The target is a bacterial protein with an HxlR-type helix-turn-helix domain. Its binding site lies across helices and mixes hydrophobic side chains with histidines and acidic residues.

Target sequence: MATGKKDASCPVETTLKVIGGKWKVLIIHFLLEDTKRFGELAKCLGRISPKTLAQQLRELEEDGVIAREVFAQVPPKVEYTITSLGITLSPILHAMADWGTFLEARQEKTKRTSRNSSPAD

The starting binder is a nanobody: QVQLQESGGGLVQPGGSLRLSCAASGFTLSAYDMSWVRQAPGEGREWVSSIEPGSDITYYADSVKGRFTIARDNVKNTLYLLMDSLKSDDTAVYYCARKTFISPDPDSWGQGTQVTVSS

Predicted starting complex, target first:
Amino acid sequence: MATGKKDASCPVETTLKVIGGKWKVLIIHFLLEDTKRFGELAKCLGRISPKTLAQQLRELEEDGVIAREVFAQVPPKVEYTITSLGITLSPILHAMADWGTFLEARQEKTKRTSRNSSPAD
Amino acid sequence: QVQLQESGGGLVQPGGSLRLSCAASGFTLSAYDMSWVRQAPGEGREWVSSIEPGSDITYYADSVKGRFTIARDNVKNTLYLLMDSLKSDDTAVYYCARKTFISPDPDSWGQGTQVTVSS
């Protein structure tokens, strides 16, 4: 019988499951700066559907990265805030960005060298 | 509203010391890559020092290693640059800068504080 547990647990994979995808890093970025309402996040993110944003926020809340707070008023006010756990992702994301910047600079050098290579012959 | 305000510059003799401050408002300073950058008259901006978000890990340009110390006070939300053994080459406007993880360049700068080292 093939096992349904096909992955040996990799700690990096655990992190990727939390922050992976198109939108979660951007949501974390905007919430690190300030608490935001759903509509404010949608505006910051641009071309995200309300259904997709709601799902992304639900997943981040389930993972403990953000908190959703409901204020009893008419109409109800709902805010999203980065948690203390979510803040611990900031050094990780900055390190990823530094490496990405390094890689882009290295690739640009290789591209220029290739393009500027001239067969002197 | 993200704001950075430097202070603590002034005139000092070679070998002297200064402490620069950068008061941050509108964001939690410890969640961002924070840097000191300086600009001498007629020159481009030169990176001086950085401190990583969430840690004590610090980096320094070779020209200032062993003389300058970057520090962060999370209670006051303030970044510091402790400058010792100052040289005339350290004369510049000193800026603090914030970098996010979605851009390779700083997104916020202070107005700067002048440091002048002369005898």

Numbering runs sequentially along each chain, without an antibody scheme. The site takes in target residues between V25 and E33 and between I87 and E104. However plausible they seem, all structures and binding effects here are computed, not measured. Each variant is made from the current lead, the best design so far, and compared with it.

Is the D33->L/F101->M variant likely to gain or lose affinity? Binder D33, in CDR1, sits near the like-charged target D98, while F101, in CDR3, nestles among target V25, I28, H29, L32, L93 and H94.

Result: A large loss is predicted, and no reliable bound structure emerges. Losing the aromatic ring may outweigh any relief of repulsion, but the swaps are not tested separately.

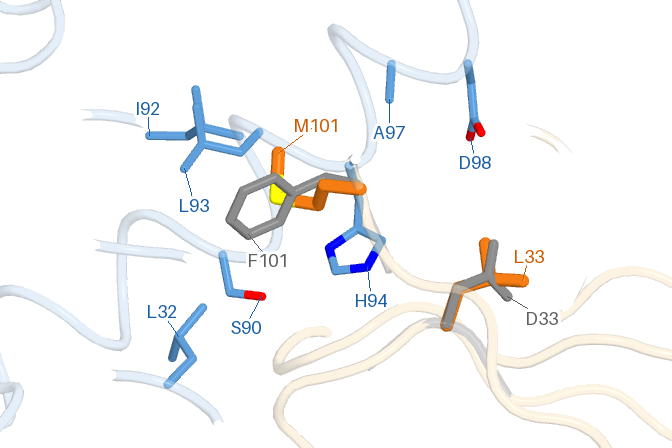
D33->L/F101->M is overlaid on the earlier pose near target L32, L93, H94 and D98, with old side chains gray, new ones orange and target residues blue. Throughout, dashed lines are the polar contacts of just the one model drawn; a bond that most other predictions lack is treated as absent in the text.

What is the binding consequence of G26->R/A31->M, both in CDR1? Binder G26 grazes target E33, and A31 has a backbone hydrogen bond with target S90.

Result: Predicted binding is greatly reduced. The binder cannot be placed with confidence, so contacts do not reveal which larger side chain is the problem.

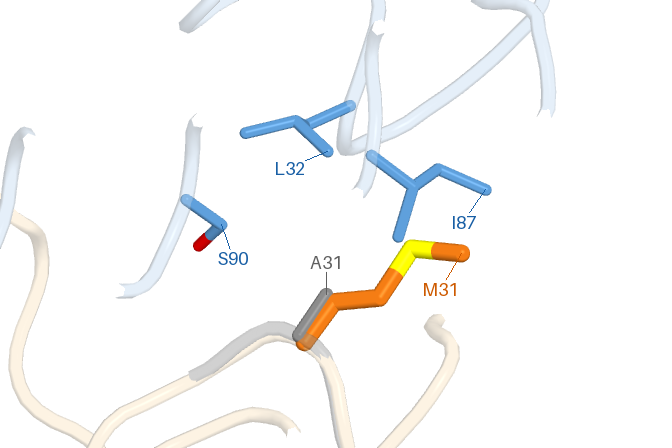
A31->M is laid onto the earlier pose beside target L32, I87 and S90.

Is D33->R/P104->R worth making? Binder D33 faces the negative charge of target D98, and P104, in CDR3, only brushes target T101.

Result: Probably, yes. A gain is predicted, and this becomes the current lead. R33 lies against target H94 and forms a salt bridge with target D98, while R104 pairs with target E104. Binder P53 picks up target S90, and binder K99 gives up its bridge to target D98. Matching acidic residues with positive charges probably helps, though each swap's share is unknown.

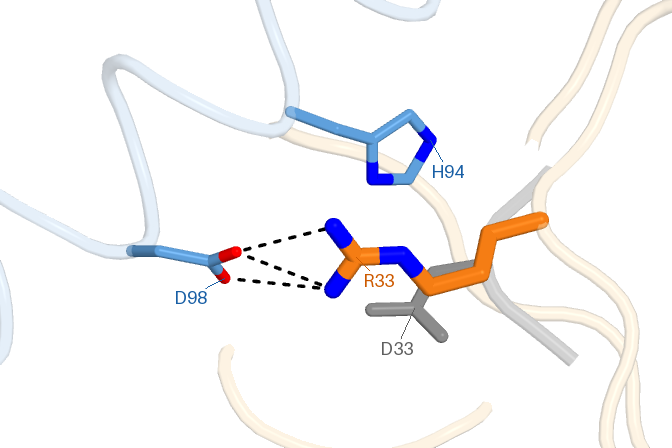
D33->R is shown with target H94 and D98.

Does the binder fare better or worse after I102->N? This CDR3 isoleucine rests on target L26 and H29.

Result: It is predicted to bind far worse. N102 stays against target H29 and hydrogen-bonds to it, but leaves L26. The polar bond apparently does not repay the lost hydrophobic packing.

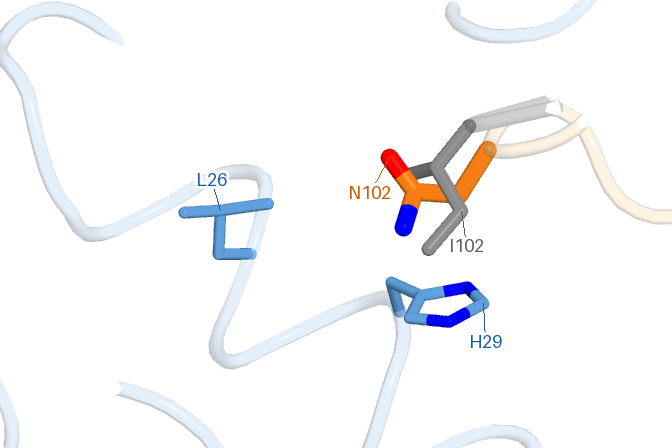
I102->N is shown with target L26 and H29.

Is I102->P likely to gain or lose affinity? It replaces the same binder isoleucine, which lies against target L26 and H29.

Result: Affinity is expected to drop sharply, with no dependable pose. Proline restricts the backbone and lacks an amide hydrogen, so it may distort CDR3.

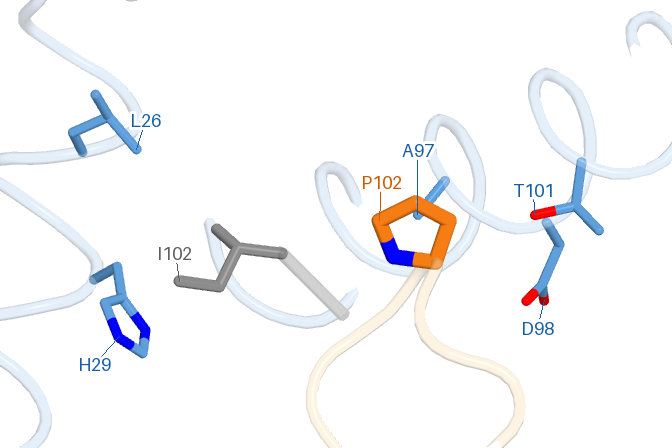
I102->P is overlaid on the earlier pose near target L26, H29 and A97.

How does A31->V affect binding? Binder A31, in CDR1, meets target S90 through a backbone hydrogen bond.

Result: Predicted binding is enhanced, and the swap joins the current lead. V31 keeps that bond and adds contact with target I87, although binder K99 loses its backbone hydrogen bond with target H94. The small branched side chain seems to cover hydrophobic surface that alanine cannot reach.

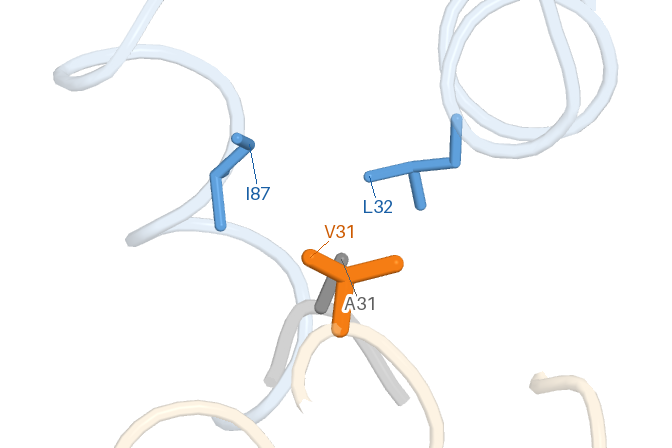
A31->V is shown with target L32 and I87.

Would R33->T/R104->P be worthwhile? Binder R33 contacts target H94 and pairs with D98, while binder R104 pairs with target E104.

Result: Probably not; binding is predicted to fall. T33 touches and hydrogen-bonds to target H94, and P104 skims target T101, but both salt bridges are gone. Binder E52 now sits near the like-charged target D98, and binder Y32, P53 and K99 shed contacts. A poorer charge match is the likely cause.

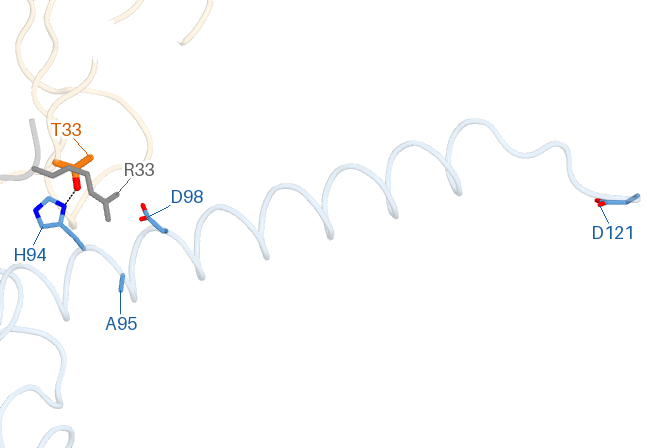
R33->T is shown with target H94, A95 and D98.

Is the binder stronger or weaker after I102->M? The branched isoleucine in CDR3 contacts target L26 and H29.

Result: It is modelled as weaker. M102 reaches the same residues, so the contacts alone do not explain this. The loss is smaller than with asparagine or proline, suggesting that hydrophobic reach matters and that isoleucine's shape fits best.

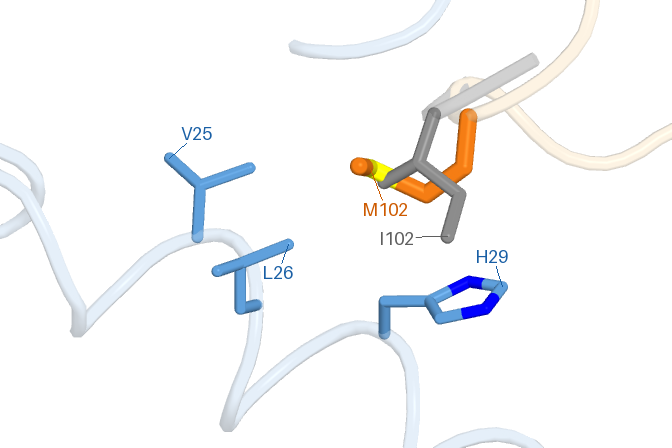
I102->M is shown with target V25, L26 and H29.

Should affinity rise or fall with T28->R? Binder T28, in CDR1, has no lasting contact with the target.

Result: Likely neither; predicted affinity roughly holds, and the current lead stays. R28 also finds no steady partner. Binder Y32 and R98 lose their bonds to target E33, with no evident net cost.

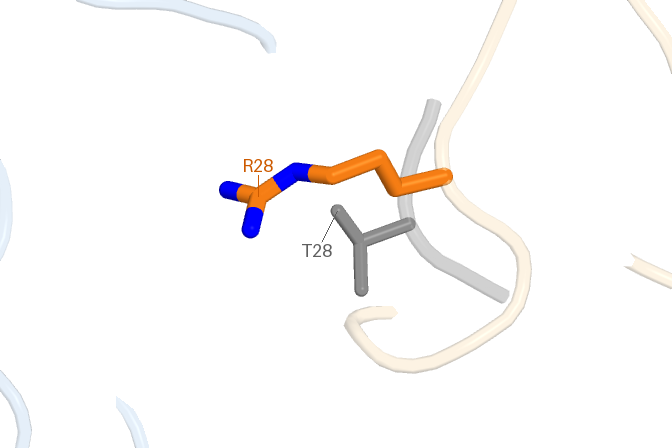
T28->R is shown with no target residue near enough to draw.

What does K99->H/F101->L, in CDR3, do to binding? Binder K99 leans on target H94, and binder F101 sits among target V25, H29, L32, L93 and H94.

Result: Computed binding is much reduced, and no trustworthy pose is found. Leucine may be a poor substitute for the broad, flat ring, although the histidine could also contribute.

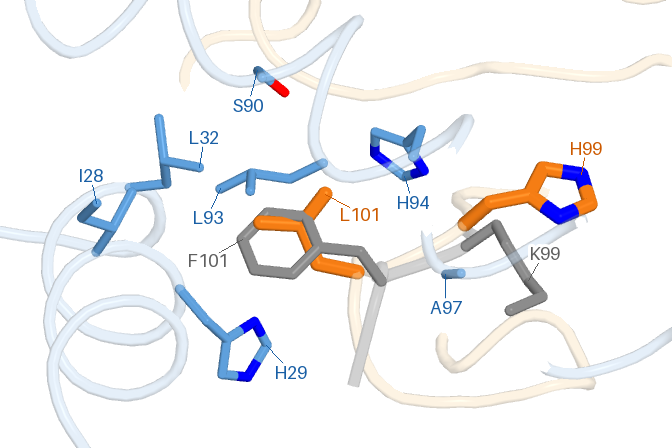
K99->H/F101->L is shown with target H29, L32, L93 and H94.

Is there a case for R33->Q/R98->Y? Binder R33 touches target H94 and bridges to target D98; binder R98, in CDR3, bridges to target E33.

Result: Probably not; a steep fall in binding is predicted, and the binder's placement is uncertain. Neutral side chains cannot form either salt bridge, which plausibly explains the loss.

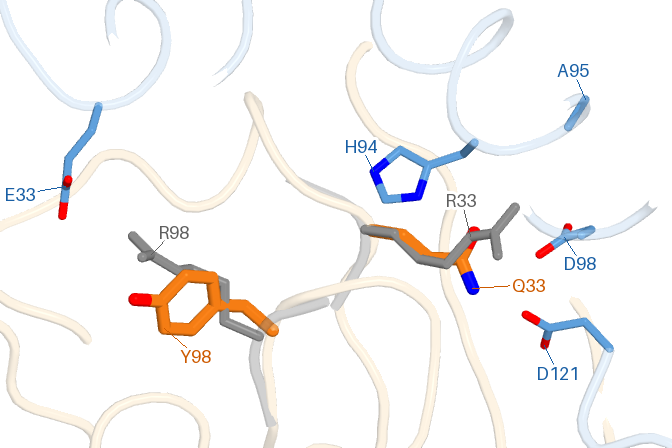
R33->Q/R98->Y is laid onto the earlier pose near target E33, H94 and D98.

Does T28->R/G54->L bind better or worse than the current lead? Neither binder T28, in CDR1, nor G54, in CDR2, touches the target consistently.

Result: It is predicted to bind better, and both swaps enter the current lead. L54 settles onto target I87 and P91, while R28 only grazes I87. Since T28->R alone changes little, the leucine's hydrophobic packing probably supplies the gain.

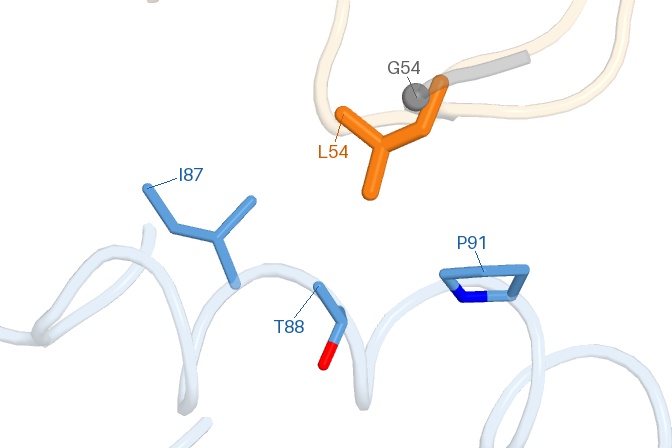
G54->L is shown with target I87, T88 and P91.

Is R33->T/K99->S likely to gain or lose affinity? Binder R33 lies along target H94 and pairs with D98, whereas binder K99 just brushes H94.

Result: A loss is predicted. Both new residues merely skim target H94, and the salt bridge disappears. Nearby packing shifts, with binder V31 leaving target I87 and binder F101 reaching target I28. The missing bridge is a plausible cause, though neither swap is isolated.

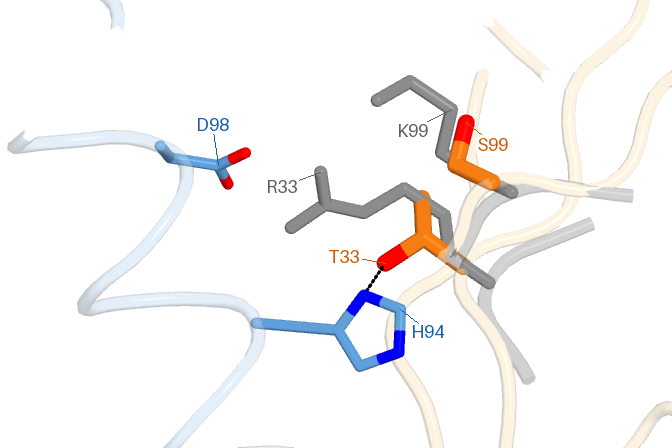
R33->T/K99->S is shown with target H94 and D98.

What follows for binding from R33->L/F101->V? Binder R33 engages target H94 and D98, and binder F101 spans target V25, H29, L32, L93 and H94.

Result: Modelled binding is sharply reduced. L33 contacts target H94 and makes a backbone hydrogen bond with it, while binder K99 takes over the bridge to target D98. V101 no longer reaches target V25 or L32. An underfilled pocket may be to blame, along with the loss of arginine.

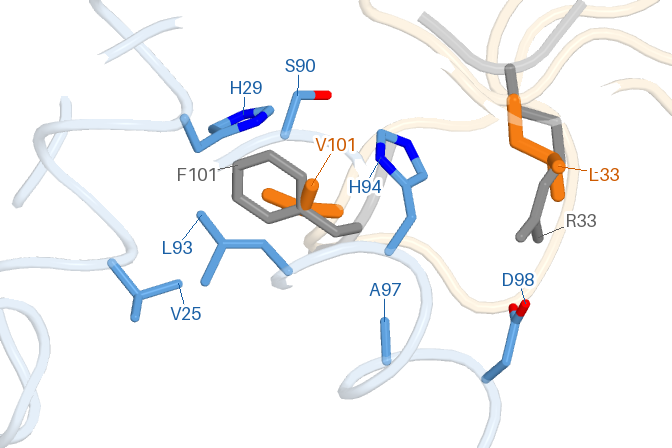
R33->L/F101->V is shown with target V25, H29, L93, H94 and D98.

Is L54->N worth adopting? Binder L54, in CDR2, covers target I87 and P91.

Result: Probably not; binding is expected to fall. N54 keeps only a glancing contact with target I87. Asparagine is similar in size but polar, which supports the idea that this patch rewards hydrophobic contact.

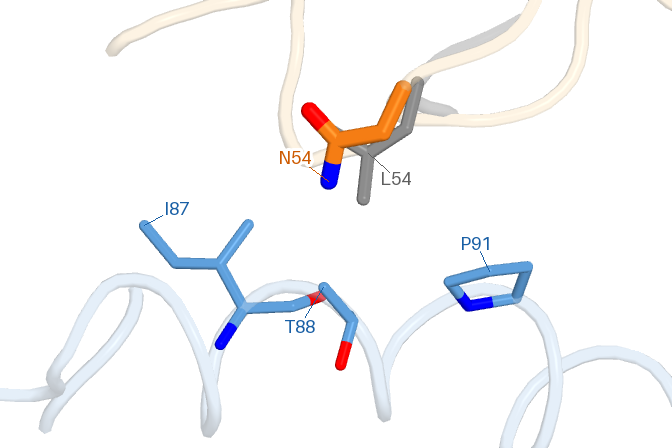
L54->N is shown with target I87, T88 and P91.

Is the binder better or worse after L54->W/T100->N? Binder L54 rests on target I87 and P91, and T100, in CDR3, on target H29.

Result: Its predicted binding is far worse. W54 contacts target I87 and T88 but leaves P91, while N100 stays on target H29. Tryptophan may be too bulky, or asparagine may fit the loop poorly; this variant cannot separate the two.

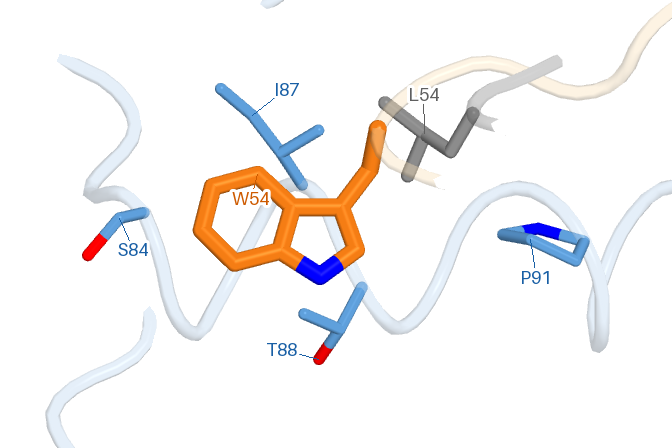
L54->W is shown with target S84, I87, T88 and P91.

Will F101->K raise or lower affinity? The binder's phenylalanine is surrounded by target V25, H29, L32, L93 and H94.

Result: A large drop is predicted, with no convincing bound arrangement. This swap isolates the position: removing the ring and putting a charge in a mostly hydrophobic pocket is probably very costly.

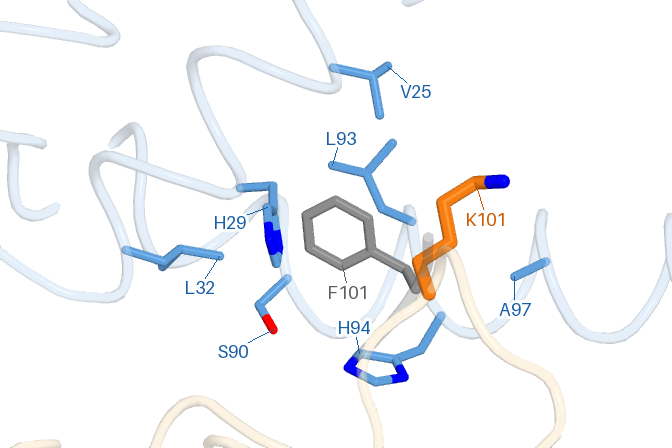
F101->K is overlaid on the earlier pose among target V25, H29, L32, L93 and H94.

What is the effect of R98->H on binding? Binder R98 forms a salt bridge with target E33.

Result: Computed binding is greatly reduced. H98 makes no lasting target contact, and binder L54 slips off target P91. Shorter and mostly neutral, histidine seems unable to replace arginine. Because T28->R alone loses this bridge at little cost, the arginine may also support the loop's shape.

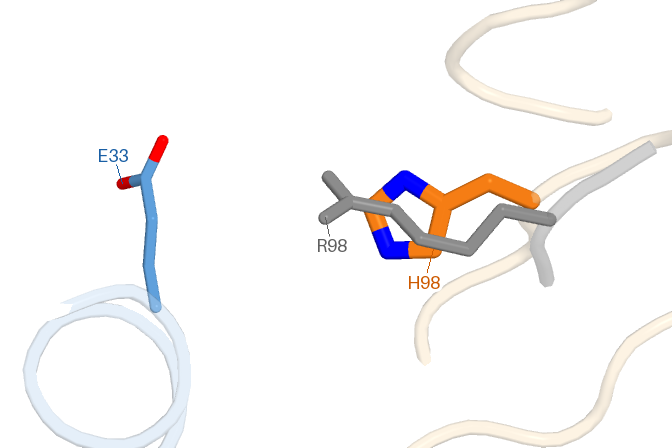
R98->H is shown with target E33.

Would T100->N/F101->S pay off? Binder T100 touches target H29, and binder F101 fills the space between target V25, H29, L32, L93 and H94.

Result: Probably not; binding is predicted to fall steeply. N100 retains target H29, but S101 keeps only L93 and H94. Among other shifts, binder V31 leaves target L32 and binder E52 approaches the like-charged target D98. Serine probably leaves the pocket largely empty, though N100 may share the blame.

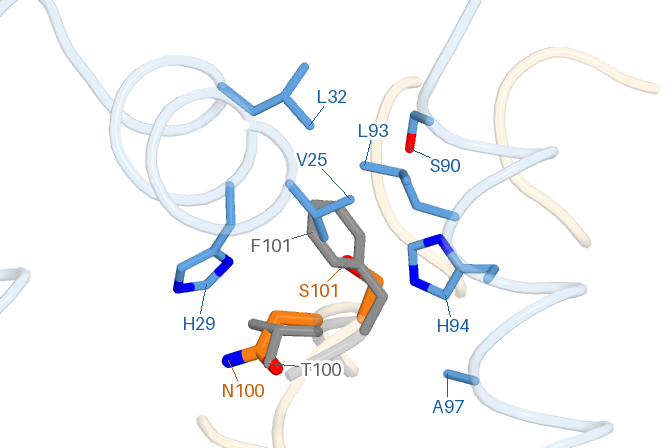
T100->N/F101->S is shown with target V25, H29, L32, L93 and H94.

The best design overall carries T28->R/A31->V/D33->R/G54->L/P104->R. It is predicted to bind far better than the starting nanobody, and its interface is modelled with confidence.

Final sequence: QVQLQESGGGLVQPGGSLRLSCAASGFRLSVYRMSWVRQAPGEGREWVSSIEPLSDITYYADSVKGRFTIARDNVKNTLYLLMDSLKSDDTAVYYCARKTFISRDPDSWGQGTQVTVSS

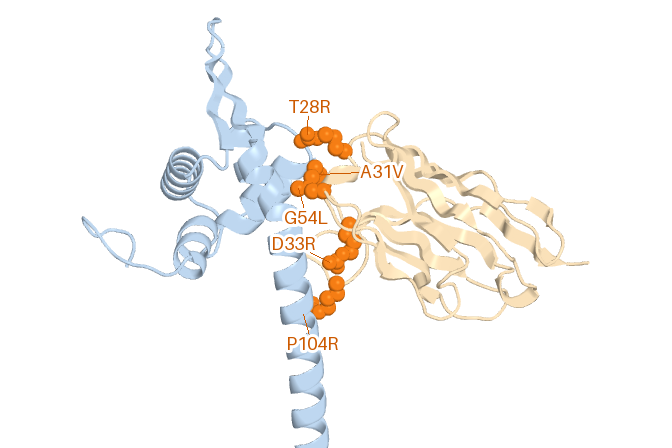
The whole final complex shows the target in pale blue, the binder in pale orange and the side chains changed from the start as orange spheres.

The predictions favor a hydrophobic centre flanked by positive charges. At the centre, binder F101 sits among target V25, H29, L32, L93 and H94, with binder T100 and I102 against target H29. Every variant replacing F101 fares far worse, although only lysine is tested alone, and isoleucine outperforms each alternative tried at 102. Moderately sized hydrophobic side chains extend this surface: binder V31 reaches target L32 and I87, and binder L54 covers target I87 and P91.

Around that centre, the predictions favor arginine at binder positions 33, 98 and 104, facing target D98, E33 and E104 respectively. The evidence for 33 and 104 comes from combined swaps, and position 28 appears to matter little. They argue against shrinking or charging the aromatic residue at 101, putting asparagine at 54 or 102, placing proline at 102, and removing the positive charges that face the target's acidic residues.